# Fitting a minibinder to a fungal BAH domain

We begin with an 86-residue helical minibinder and its target, a fungal BAH domain-containing protein. How does the binder sit? So far, it has no placement on the target that we can trust. Every structure and effect you'll meet here is computed, with outcomes judged at the predicted interface, and nothing is measured.

Here is the target: MADAETCELSASHPPKPAATKSFTALLPEIKHQLIHLRHDHDKHEPEYFQDVAALSDVDLTAFDSDDIVAVRAGKVAYGVLIFGKVRLGKSNGGYIFVRWFVGGDDLDGDGVVEASEGEVEYKFHSFYTEDRHDAKPGERKYRAIMGEADELFFFSE

And here is the starting design, our first running best: GFDELMAKIRKAMKDNGNDNKGLEKDVEKAVKEYLEEYEKAGGNERKARKLFREAAARLEEAQEKNGVDDAELLLEMIYLVSDATQ

## 1. R49N and A71L

The pair R49N and A71L is a predicted loss for binding. The binder gives up a positive charge in helix 3 and gains hydrophobic bulk in helix 4. Neither version docks reliably, so we can't trace the loss to a contact.

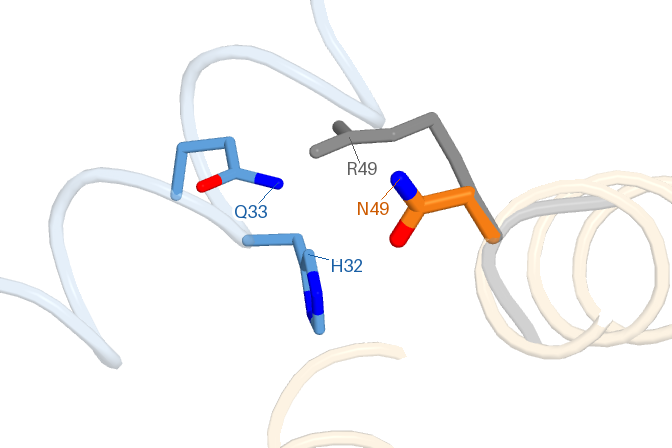
R49N near the target's His32 and Gln33, with the old binder overlaid on the new pose, the old side chain gray, the new one orange and target residues blue. Each close-up shows one of several predicted models, with close polar atoms joined by dashes; the text counts only contacts that most of the models share.

## 2. E76M

In the presence of E76M, predicted binding appears diminished. Methionine puts a flexible, nonpolar side chain where helix 4 had an acid, but the binder's position stays uncertain. We keep Glu76.

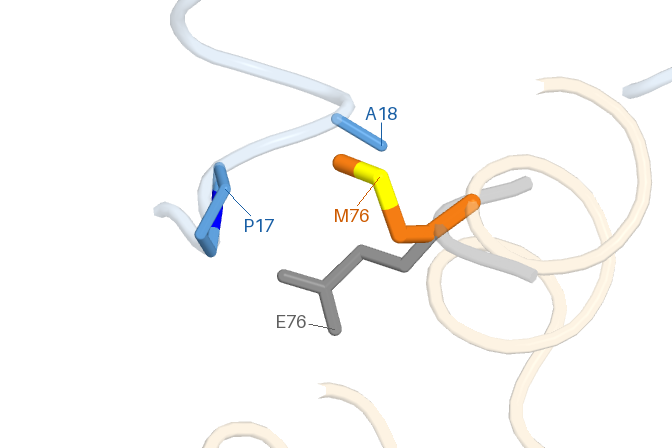
E76M, with the target's Pro17 and Ala18.

## 3. L75Y

When you put L75Y into the binder, modelled affinity falls. Tyrosine brings a broad ring and a hydroxyl to helix 4, yet no dependable interface forms that could explain the drop. Leu75 stays.

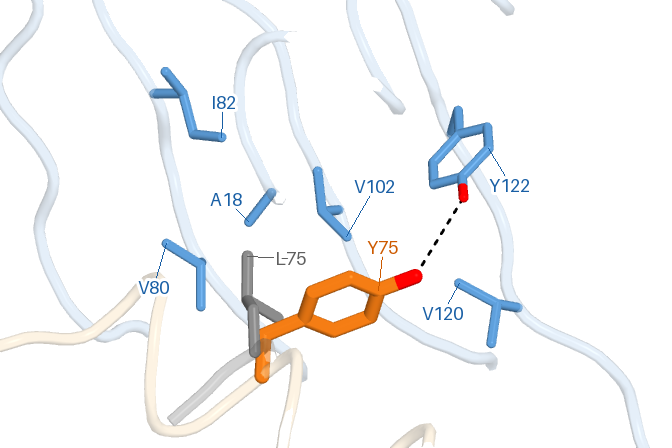
L75Y among the target's Ala18, Val80, Ile82, Val102, Val120 and Tyr122.

## 4. R49K and L75R

If I had to sum up the prediction for R49K with L75R in a word, it'd be worse. The first replacement preserves a charge in helix 3, while the second adds one to helix 4. With the docking still unresolved, I can't single out either.

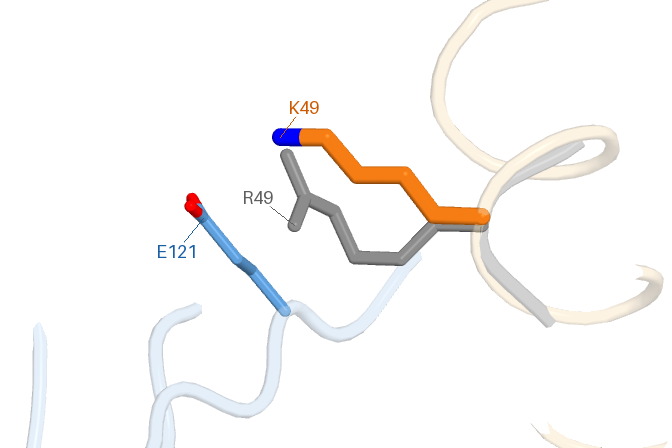
R49K near the target's Glu121, with the old binder overlaid on the new pose.

## 5. L74I and E76K

The combined L74I and E76K change seems to hurt predicted binding. In helix 4, we shift a side chain's branch point toward the backbone and reverse a charge. Again there are no trustworthy contacts to compare.

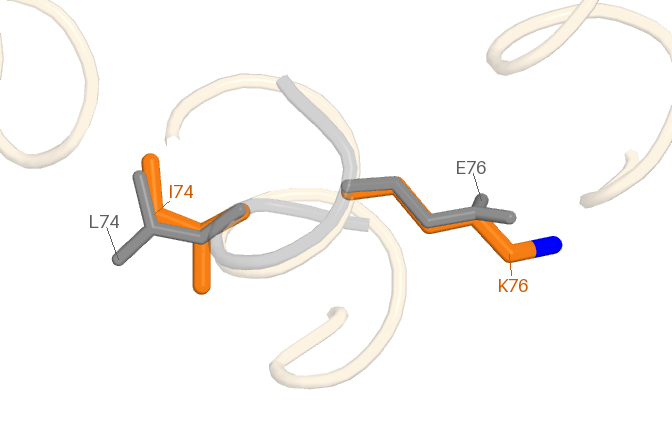
L74I and E76K, with the old binder overlaid on the new pose and no target residue close enough to draw.

## 6. R53G and L74A

For R53G with L74A, the model expects binding to fall. Both replacements strip away side-chain atoms, and glycine may also loosen helix 3. That is only general chemistry, though, since this mutant doesn't settle on the target either.

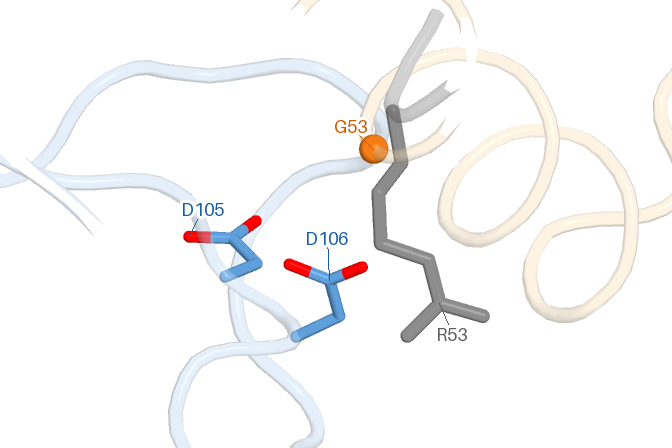
R53G, with the target's Asp105 and Asp106.

## 7. E76Q

E76Q is a computed loss for binding. Glutamine keeps roughly the shape of this helix 4 glutamate while removing its charge. Methionine and lysine at this position also belong to poorer mutants, but none gives a structure firm enough to say why.

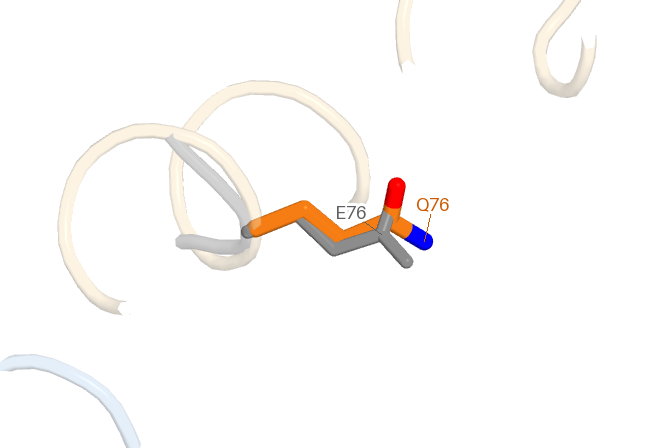
E76Q, with the old binder overlaid on the new pose and no target residue within drawing range.

## 8. E45D and E76R

With E45D and E76R present, modelled binding appears diminished. We shorten an acid in helix 3 and swap another for a base in helix 4. The placement remains doubtful, and the loss unexplained.

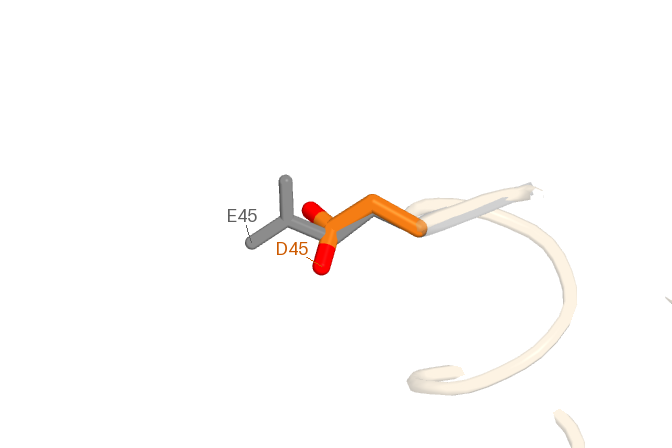
E45D, with the old binder overlaid on the new pose and no target residue near enough to show.

## 9. D70E and L74M

Put D70E and L74M into the binder, and predicted affinity falls. These are mild replacements: a longer acid in the loop before helix 4, and an unbranched hydrophobe within that helix. No convincing complex emerges, so the starting design is still the running best.

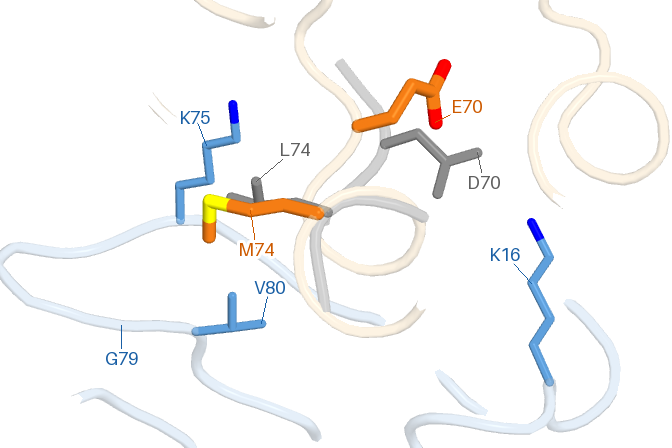
D70E and L74M, with the target's Lys16, Lys75, Gly79 and Val80.

## 10. T85V

My summary of the prediction for T85V would be better, and by a wide margin. Near the end of helix 4, a methyl group takes the place of threonine's hydroxyl, and the binder now has a credible docked position.

But notice that Val85 only grazes the target's Glu119. So little contact can't account for so large a gain. Perhaps valine changes how the helix packs against the rest of the binder, but that is a guess. This mutant becomes the running best.

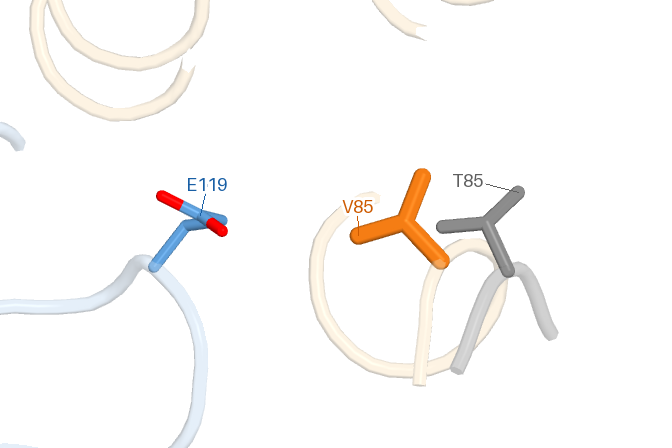
T85V beside the target's Glu119.

## 11. A71S and L74W

The A71S and L74W change seems to hurt predicted binding badly. In the running best, these helix 4 residues lie against the target's strands: Ala71 on Ala73 and Gly74, and Leu74 on Lys75 and Val80. In the mutant, the docking becomes unreliable again. Serine may be too polar for that fit, or tryptophan too bulky, but we can't separate the two.

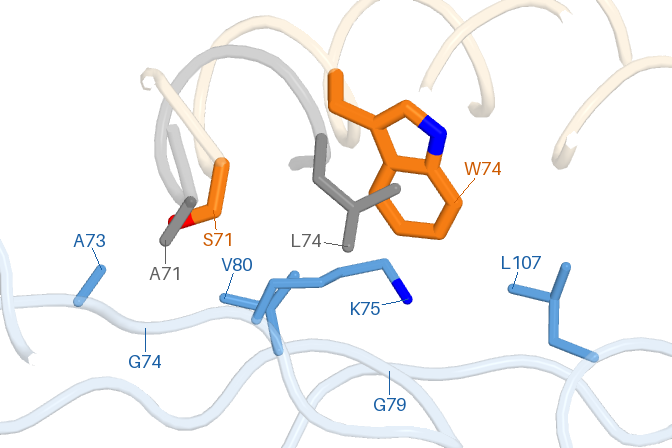
A71S and L74W, with the target's Ala73, Gly74, Lys75, Gly79, Val80 and Leu107.

## 12. D70A

For D70A, the model expects binding to hold about level. The binder's loop residue Asp70 just brushes the target's Lys75, and alanine does the same. I infer that an acid contributes little here, even with a lysine nearby. The running best keeps Asp70.

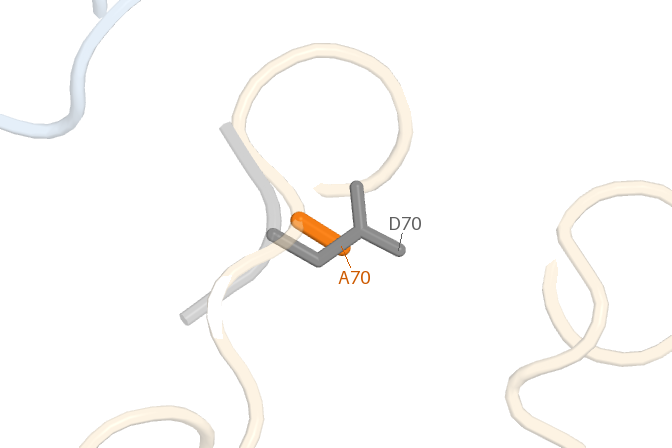
D70A, with no target residue close enough to draw.

## 13. Y79D

Y79D is a large predicted loss for binding. From helix 4, the binder's Tyr79 rests against the target's Ala18, Lys21, Val102 and Tyr122, and hydrogen-bonds to the backbone of Ala18. With aspartate, we lose any clear placement. A short, charged side chain probably can't cover that largely nonpolar surface or reach the same backbone partner. We keep the tyrosine.

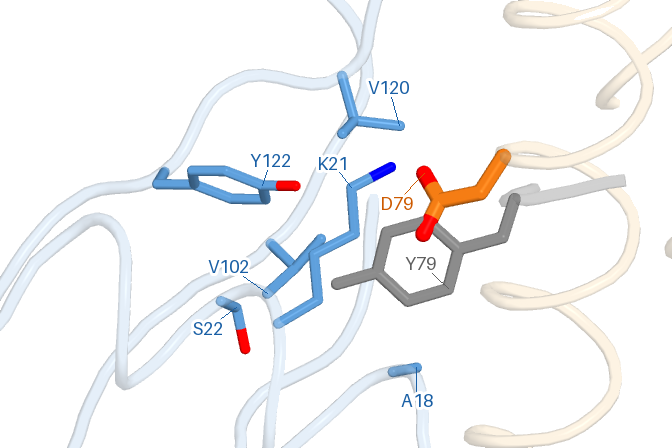
Y79D among the target's Ala18, Lys21, Ser22, Val102, Val120 and Tyr122.

## 14. A56V and D83N

In the presence of A56V and D83N, predicted binding appears enhanced. In helix 3, Val56 leans on the target's Tyr78, as alanine did, and may cover more of the ring. In helix 4, neither Asp83 nor Asn83 makes a lasting target contact, though losing a negative charge could suit the target's acidic loops.

Elsewhere, the binder's Tyr79 gains a hydrogen bond to the target's Tyr122. We can't credit either replacement alone, and both go forward in the new running best.

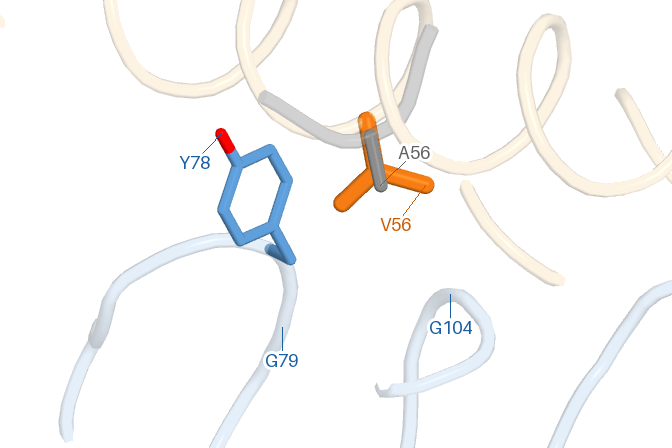
A56V, with the target's Tyr78, Gly79 and Gly104.

## 15. V68D

When you put V68D into the binder, computed affinity roughly holds. This loop position hydrogen-bonds to the target's Lys75 through its own backbone, which either residue can do.

Around it, contacts shift. The binder's Glu60 gains a hydrogen bond to the backbone of the target's Tyr78 but stops packing against Lys75. The binder's Asp69 loses its salt bridge to that lysine, and its Arg49 no longer packs against the target's Asp105. These shifts apparently balance out, and Val68 stays.

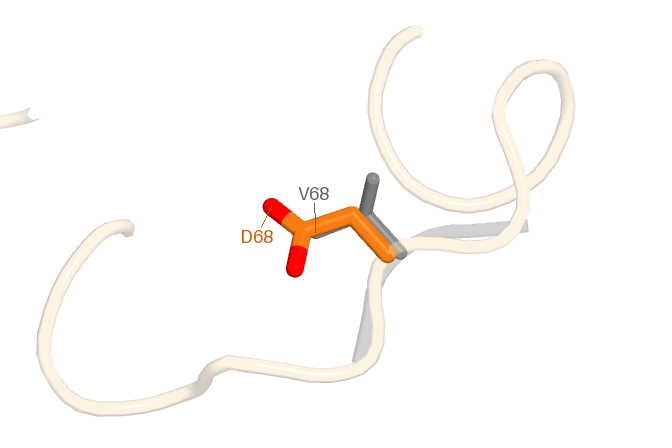
V68D, with no target residue within drawing range.

## 16. A48E and R49S

I'd sum up the prediction for A48E with R49S as much worse. In helix 3, Ala48 lightly touches the target's Glu119, while Arg49 lies against the target's Asp105 and forms a salt bridge with it. Neither new residue keeps a stable contact.

The damage spreads, too. The binder's Val68 loses its hydrogen bond to Lys75, its Ile78 comes off Val120, and its Tyr79 stops packing against Tyr122. Removing a base and adding an acid plausibly both work against this negative patch, though we can't divide the blame. Neither replacement is kept.

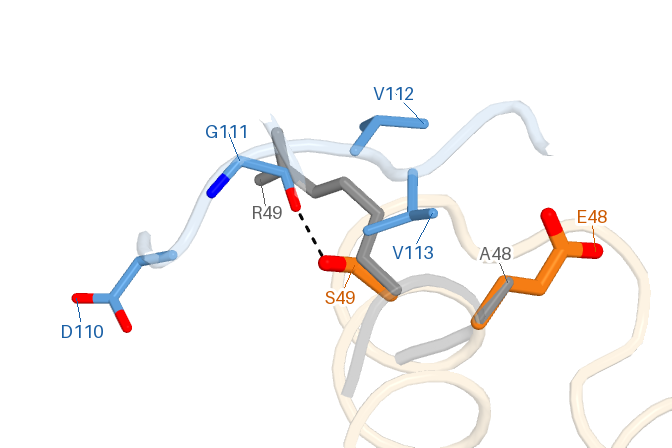
A48E and R49S near the target's Asp110, Gly111, Val112 and Val113, with the old binder overlaid on the new pose.

## 17. A71I and Y79W

The A71I and Y79W change seems to do severe harm to predicted binding. Both enlarge helix 4 residues at the interface. Ala71 sits against the target's Ala73 and Gly74. Tyr79 contacts the target's Ala18, Lys21, Val120 and Tyr122, with hydrogen bonds to Tyr122 and the Ala18 backbone.

The mutant has no dependable docked position. Isoleucine may crowd the strand, and tryptophan lacks tyrosine's hydroxyl and has a different shape. Either could be responsible, and we keep neither.

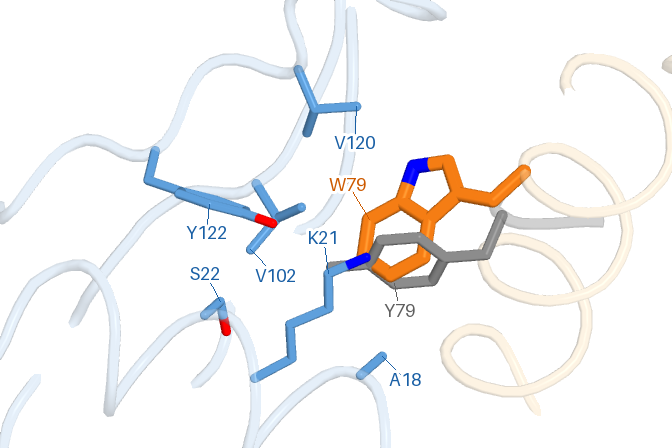
Y79W among the target's Ala18, Lys21, Ser22, Val102, Val120 and Tyr122.

## What this target wants

The overall best is mutant 14, carrying A56V, D83N and T85V. It is predicted to bind far better than the starting design, through a confidently modelled interface.

Here is its sequence: GFDELMAKIRKAMKDNGNDNKGLEKDVEKAVKEYLEEYEKAGGNERKARKLFREAVARLEEAQEKNGVDDAELLLEMIYLVSNAVQ

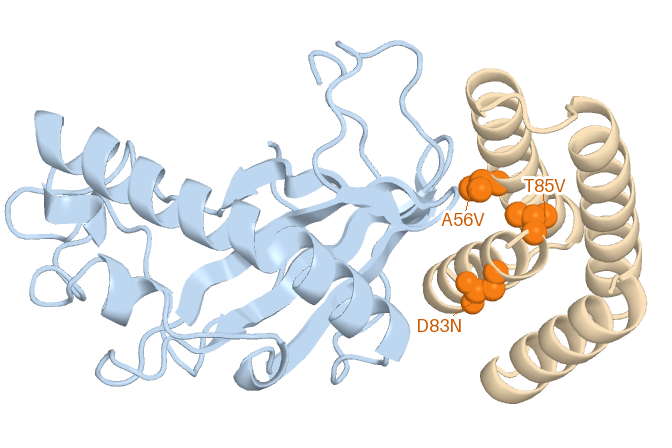
The final complex, with the target pale blue, the binder pale orange and the side chains that differ from the start as orange spheres.

So what do the predictions favor? First, a closely fitted, mostly nonpolar face on helix 4. The binder's small Ala71 meets the target's Ala73 and Gly74, while its Leu74, Leu75 and Ile78 together cover Val80, Val102 and Val120. Position 79 appears to want tyrosine, for both its ring and its hydrogen bonds. At the flanks, the binder's Glu72 hydrogen-bonds to the target's His13, and its Ser82 to the backbone of Glu119.

Second, they favor nonpolar contact from helix 3. The binder's Phe52 rests on the target's Gly104, Glu119 and Val120, while its Arg53, Val56 and Ala57 gather around the target's Tyr78.

Third, they favor matched charges. The binder's Arg49 pairs with the target's Asp105, and its Glu60, Glu64 and Asp69 with the target's Lys75. Many of these roles are read from the final structure and were never tested singly.

The predictions argue against aspartate at binder position 79. More tentatively, since the replacements came in pairs, they argue against extra bulk at 71, 74 or 79 and against making 48 and 49 more negative. Positions 68 and 70 tolerate the replacements tried. And they favor keeping Val85, which hardly meets the target yet is the replacement that first gives us a credible complex.